# Mutations in a minibinder against a PadR-family protein

The target was transcription regulator PadR N-terminal domain-containing protein.

Target sequence: MDTEPHLKKFQKELAAGTVSLVLLAVLARSDEPLYGYQIAKRLEQTGDPLLGGRQSALYPVLRNLSAAGLAESHVEPSVAGPPRRYYRITALGRAVLDAWLATWNTTRDTVDSVLKGLPK

Starting binder sequence: HPPNPAGLAKLDKIEATGNAAFKQLYNELERIKATGIYPEEIEKLIDELIEAYDEFEAIINKKKALLQ

Predicted structure:
Amino acid sequence: MDTEPHLKKFQKELAAGTVSLVLLAVLARSDEPLYGYQIAKRLEQTGDPLLGGRQSALYPVLRNLSAAGLAESHVEPSVAGPPRRYYRITALGRAVLDAWLATWNTTRDTVDSVLKGLPK
Amino acid sequence: HPPNPAGLAKLDKIEATGNAAFKQLYNELERIKATGIYPEEIEKLIDELIEAYDEFEAIINKKKALLQ
């Protein structure tokens, strides 16, 4: 009886379907642009293991958000090393996030309705 | 844990060496980018370098926290 492969697959699918929502929300809640390390720290502080502590998993998602115009970035010099790339949400990103939240709320309610009859 | 000043000093030296190495690589990639040769590949390498540096910084900070 080995449930672990099925659990890992489920967790991966949930992460893939939600990571853009969560990342865009992290940017929207911030008053300041954030670079990769800061974004990863914000995700850890929410207690959400979405990226499993792998900071490198952020960057493909950030690139996709930027390519879609939902986030934008700029490069700032660093004193000691190469520059840092900072990300922030765009006006389009805020509008899309609102629509995604409505979809999420509908999805959450549908799933919870089906799951409600299961034993705890 | 008690503080470990010898370990922190070694991490400071590693950090400084890494910062300089990443900065030199960044400067070299910017010089190549200015030539206009393979612009998409050079831009991708610059992005990957910036991402790798973010990860290096995270590793260093995590290890320093363990020694303080």

Every structure and binding effect described here came from computation, not from experiment.

## N61S

In the starting design, the first parent, N61 on binder helix 2 only grazed target Y37. With N61S, the model suggested, binding would probably be untouched. Serine lay against Y37 and hydrogen-bonded to it, but these contacts brought no clear benefit, and the mutation was not kept.

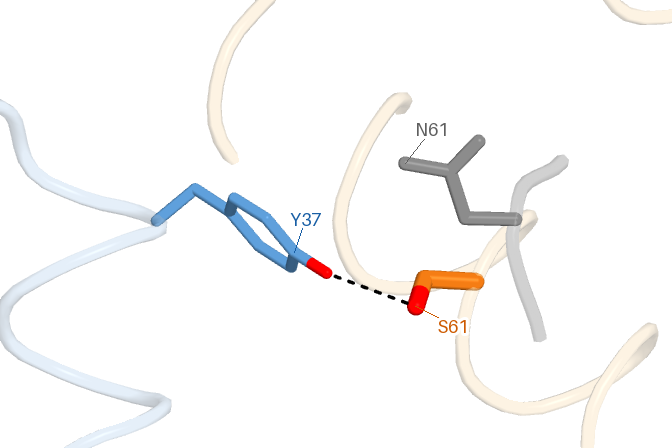
N61S beside target Y37, with the old side chain gray, the new one orange and target residues blue. The close-ups each come from a single predicted structure, whose polar contacts are dashed; the description keeps to bonds found in a majority of the models.

## F22A

F22, on binder helix 1, rested against target loop residue P82. The predicted grip of the F22A mutant neither tightened nor loosened. Alanine still reached P82, so the ring appeared dispensable. The parent was retained.

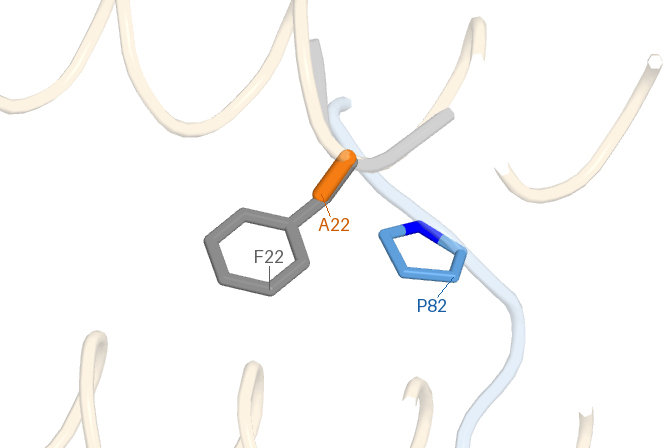
F22A beside target P82.

## A20G+E51Q+E57K

Binder A20, on helix 1, brushed target A80. On helix 2, E51 met target Y59 and formed a salt bridge with R63, while E57 hydrogen-bonded to target Y35 and paired with R84. Together the mutations destabilized the modelled complex and were dropped. Q51 kept the Y59 contact, but both salt bridges disappeared, and K57 placed a positive charge near R84, probably causing repulsion.

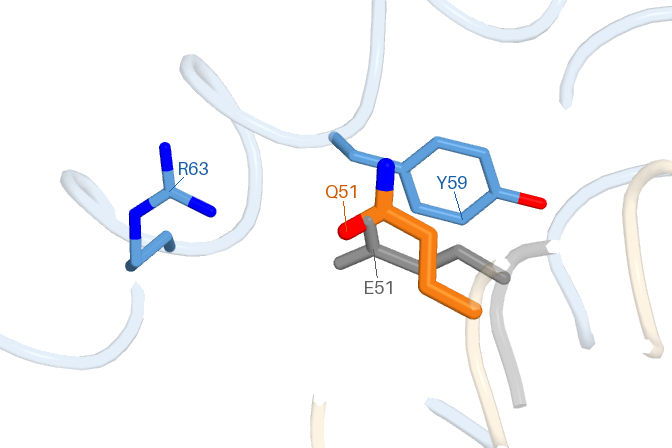
E51Q with target Y59 and R63.

## D54N

D54, on binder helix 2, hydrogen-bonded to target Y59. The D54N binder was predicted to underperform the parent and was set aside. It could not be placed reliably on the target. Since asparagine is about the size of aspartate, the charge or hydrogen-bonding pattern of the carboxylate probably mattered.

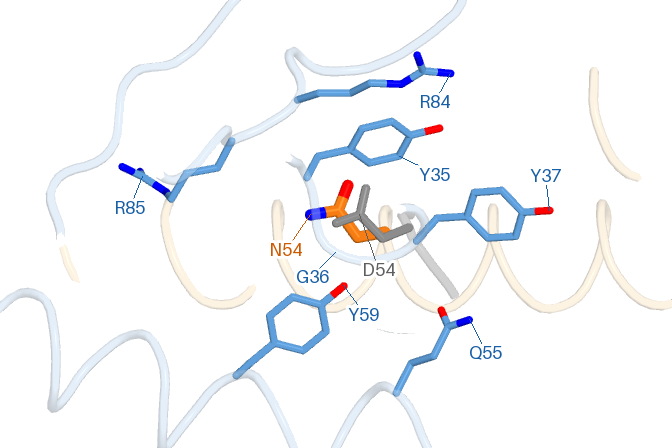
D54N among target Y35, Q55, Y59 and R84.

## N19L+K23Q+E51L

On binder helix 1, N19 touched target A80 and K23 touched G81; binder E51 engaged target Y59 and R63. Binding dropped, per the model, and the parent stayed. The mutant's position was uncertain. Leucine cannot form the R63 salt bridge, but the loss could not be assigned to one mutation.

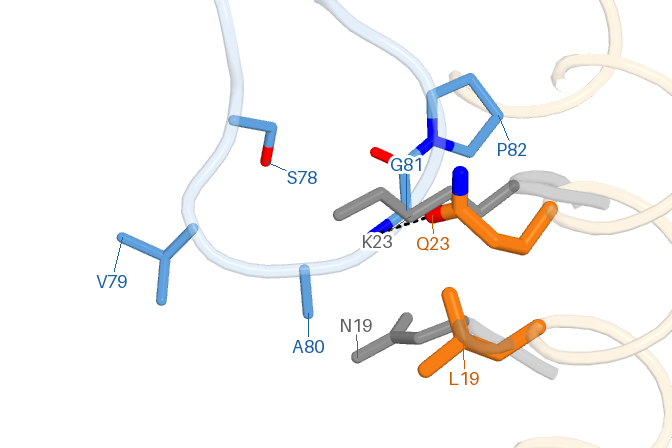
K23Q and N19L along target residues S78 to P82.

## Y26V+D54W+E57V

Binder Y26, on helix 1, lay against target P82 and P83, while D54 bonded to target Y59, and E57 to target Y35 and R84. The mutant showed a large loss in computed affinity and was discarded. No dependable arrangement emerged, though removing two carboxylates and a ring that covered prolines could all have contributed.

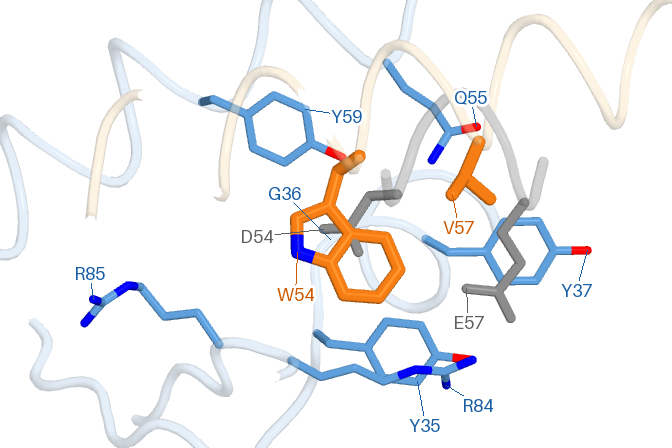
D54W and E57V with target Y35, Y37, Y59 and R84.

## Y26W+E51Y+Y53W

Binder Y26 and Y53 (helix 2) leaned on the target's G81–P83 loop, and binder E51 contacted target Y59 and R63. These mutations were expected to leave binding about where it was, and were not adopted. Both tryptophans kept the loop contacts, with W53 adding target S78 and R84. Y51 stayed on Y59 and hydrogen-bonded to target Y87. The additions may have offset the missing salt bridge.

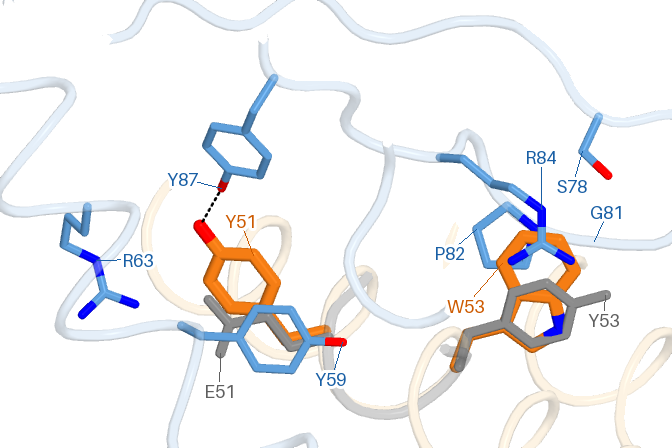
Y53W and E51Y with target Y59, R63, P82, R84 and Y87.

## D54W

This mutant changed only binder D54, the hydrogen-bond partner of target Y59. Its predicted grip loosened, so aspartate stayed. The model gave no trustworthy contacts, but a bulky indole plausibly suited this polar site poorly.

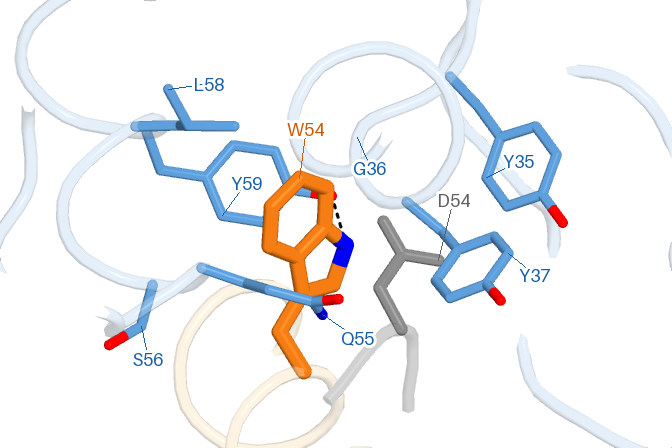
D54W among target Y35, G36, Y37, Q55 and Y59.

## I50M

I50, on binder helix 2, made only glancing contact with target P83 and R85. I50M greatly stabilized the modelled complex, and the mutant became the parent. Methionine settled against target V75 and P83, probably because its longer, flexible chain reached nonpolar surface that branched isoleucine could not. Farther along the helix, binder E57 and N61 gained contacts with target Y37.

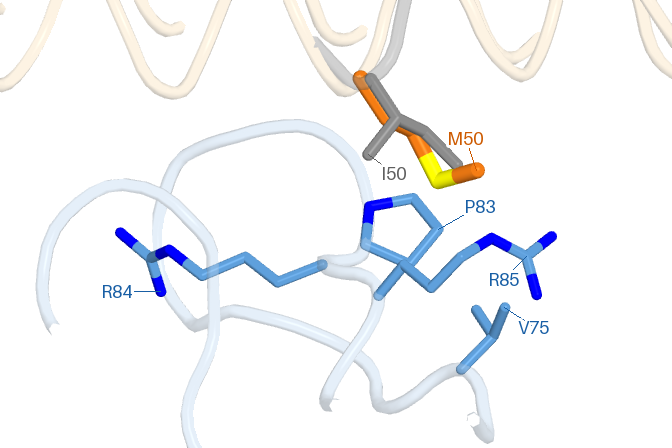
I50M with target V75, P83, R84 and R85.

## M50R+Y53H+D54N

Binder M50 touched target V75 and P83, Y53 covered target G81 and P82, and D54 met target Y35 and Y59. The mutant was predicted to fall far short of the parent and was dropped. Its binding geometry was unresolved. D54N had already hurt alone, and a charge at the nonpolar patch may have added to the cost.

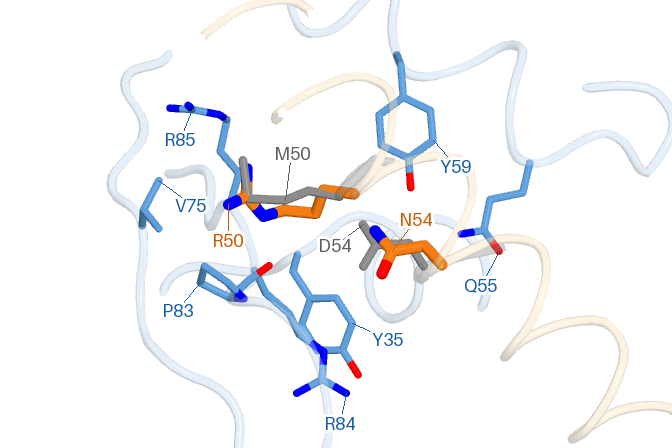
D54N and M50R, overlaid on the parent's pose, with target Y35, Y59, V75 and P83.

## M50T+Y53M+E57V

Binder M50 and Y53 lay on target V75 and the G81–P83 loop, while E57 engaged target Y35, Y37 and R84. Modelled binding fell sharply, and the parent was retained. T50 turned to target R85, M53 shifted to P82 and P83, and V57 kept only Y37. Helix 1's loop contacts also rearranged. Losing methionine's reach and glutamate's polar bonds was a likely cause.

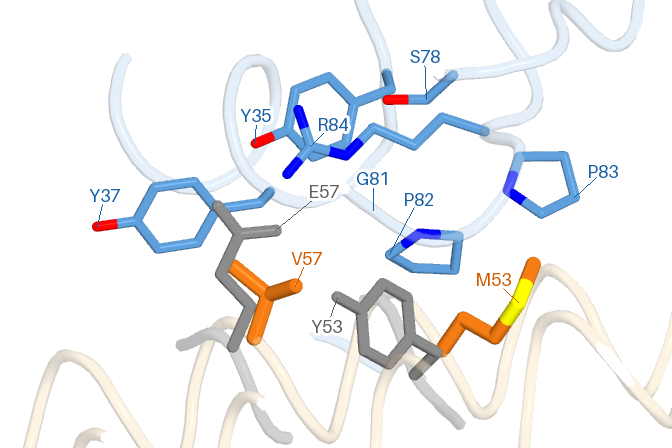
Y53M and E57V with target Y35, Y37, P82, P83 and R84.

## E55L+A58L+N61S

On binder helix 2, E55 touched target S56, and A58 and N61 both met target Y37. The mutant showed a gain in predicted affinity and became the parent. L55 spread over target Q55, S56 and Y59, and L58 over target Y37, A40, K41 and Q55. S61 hydrogen-bonded to Y37 and K41, and binder D54 gained a bond to the target's G36 backbone. The leucines probably filled space against the target's helices, although this mutant alone could not apportion the credit.

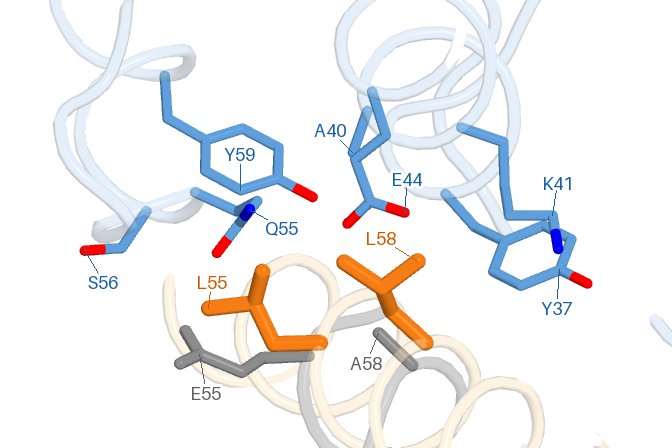
A58L and E55L with target Y37, A40, K41, Q55, S56 and Y59.

## E57L

Binder E57 hydrogen-bonded to target Y35, touched Y37 and paired with R84. With E57L, binding was expected to be severely compromised, so glutamate stayed. Leucine retained only Y37, and binder Y53 and D54 lost contact with target G81 and Y35, respectively. This single mutation suggested that the carboxylate's polar bonds were central to the interface.

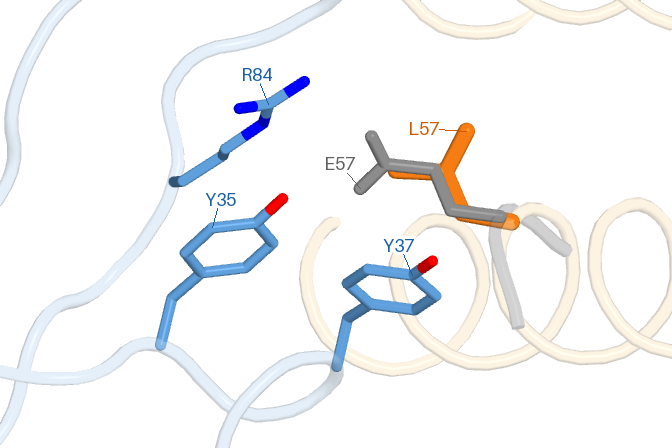
E57L with target Y35, Y37 and R84.

## F22L+Y53E+E57W

Binder F22 and Y53 shared target P82, and E57 held target Y35, Y37 and R84. The computed grip loosened greatly, and the mutant was discarded. No reliable bound structure was obtained. Removing E57 may have been enough, given the E57L result.

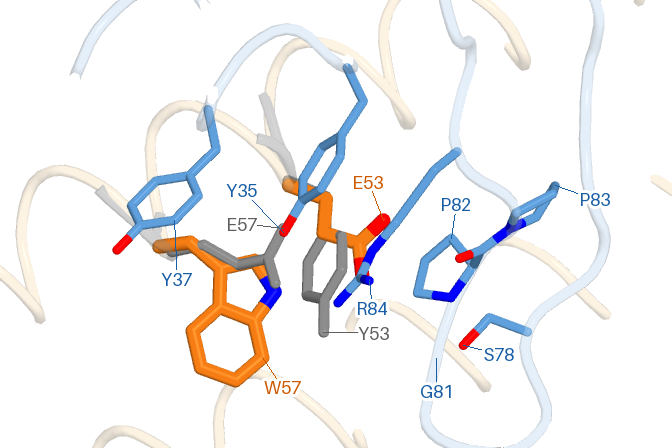
Y53E and E57W with target Y35, Y37, G81, P82 and R84.

## L58A

Binder L58, returned here to alanine, had contacted target Y37, A40, K41 and Q55. The reversion destabilized the predicted complex, so leucine was kept. Alanine reached only Y37, and binder D54 lost its bond to target G36. Leucine therefore appeared to contribute in its own right, perhaps also by seating D54.

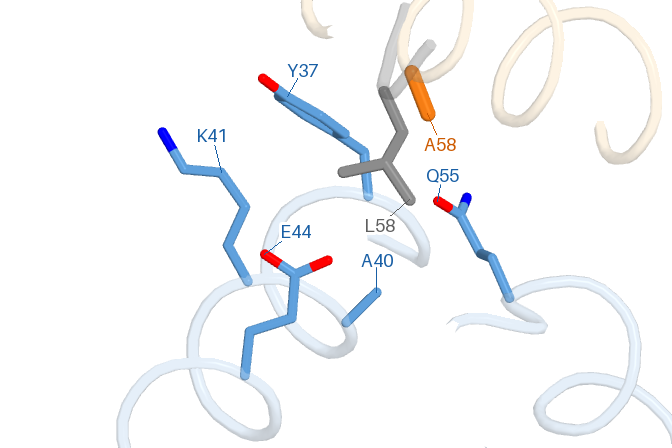
L58A with target Y37, A40, K41 and Q55.

## D54L+L55H+E57K

Binder D54 bonded to target G36 and Y59, L55 lay across target Q55, S56 and Y59, and E57 bonded to target Y35 and R84. The mutant badly underperformed the parent in the model and was dropped. L54 and K57 touched the target without those bonds, and H55 found no stable partner. Binder D47, on helix 2, switched from target R85 to R63, which binder E51 released. Losing both carboxylates probably disrupted the wider polar network.

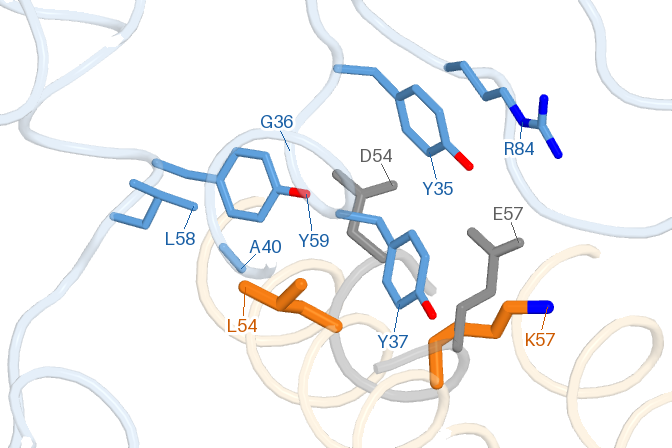
D54L and E57K with target Y35, G36, Y37, Y59 and R84.

## E51V

Binder E51 rested on target Y59 and paired with R63. With E51V, binding dropped, per the model, and the parent stayed. Valine kept Y59 but lost the salt bridge, while binder D54 and L55 lost target G36 and Q55, respectively. A long side chain with a polar tip seemed preferable, consistent with tyrosine being tolerated in an earlier combination.

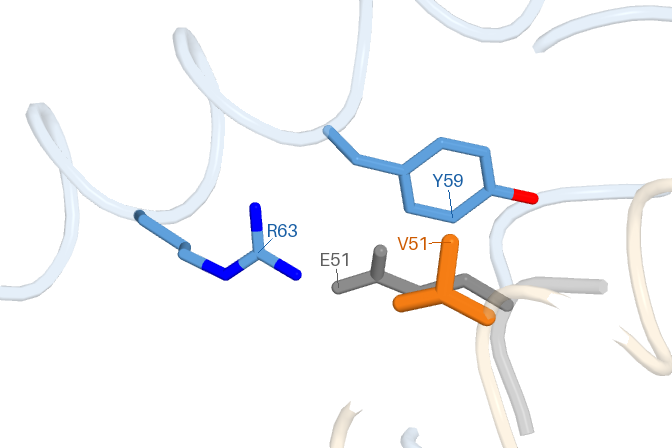
E51V with target Y59 and R63.

## K23I+E51V+K62N

Binder K23 touched target G81, E51 paired with target R63, and K62, on helix 2, paired with target E44. The mutant showed a loss in computed affinity and was not kept. I23 still met G81 and N62 hydrogen-bonded to target K41 and Q55, but both salt bridges vanished. Other contacts shifted as with E51V alone, which could have explained the loss.

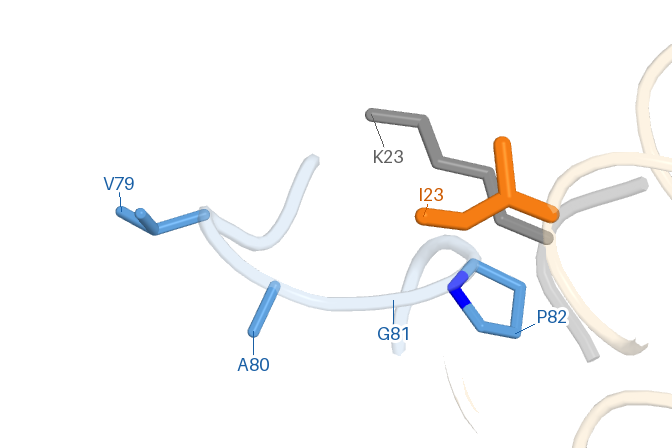
K23I beside target V79, A80, G81 and P82.

## K23L+Y26R+Y53K

Binder K23, Y26 and Y53 together cradled the target's G81–P83 loop. These mutations were predicted to compromise binding heavily, and the parent was retained. The model could not settle on a placement. Replacing two rings with positive side chains may have cost proline contacts and repelled nearby target R84.

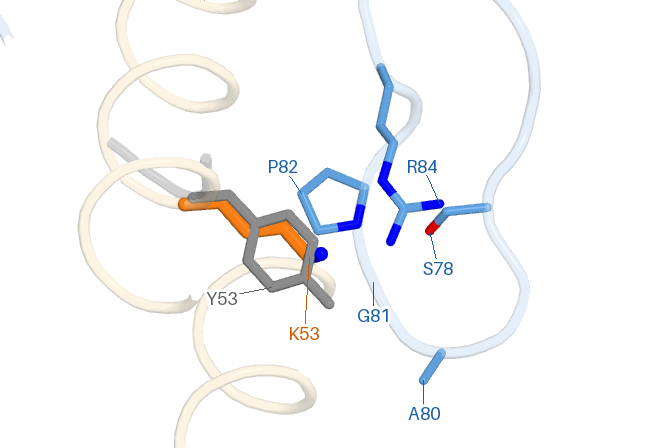
Y53K, overlaid on the parent's pose, with target S78, G81, P82 and R84.

## The final design and what the predictions favored

The best design carried I50M+E55L+A58L+N61S. It was predicted to bind far better than the starting design, with a confidently modelled interface.

Final binder sequence: HPPNPAGLAKLDKIEATGNAAFKQLYNELERIKATGIYPEEIEKLIDELMEAYDLFELIISKKKALLQ

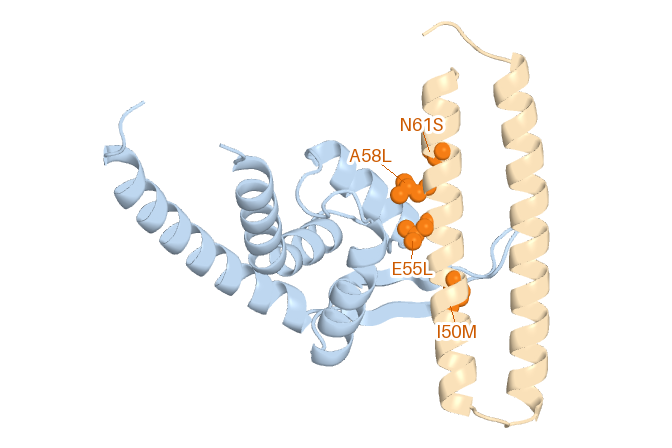
The final complex, with the target pale blue, the binder pale orange and side chains that differ from the start as orange spheres.

The predictions favored a binder whose helix 2 combined acidic and hydrophobic side chains. Single mutations supported glutamate at 57 for target Y35 and R84, aspartate at 54 for target Y59 and the G36 backbone, and glutamate at 51 for target R63. They also supported methionine at 50, near target P83, and leucine at 58, against the target helix bearing Y37, A40 and K41. Binder L55 and S61 belonged to a favorable combination, but L55 was never isolated and N61S alone had been neutral.

Against the target's G81–P83 loop, aromatic residues at binder positions 26 and 53 looked safest, though that evidence came only from combined mutations; position 22 did not need its ring. The predictions argued against removing the carboxylate at 54 or 57, shortening 51 to valine or shrinking 58 to alanine. Less directly, they also disfavored positive charges at binder positions 26, 50, 53 and 57, near the target segment that carries R84 and R85.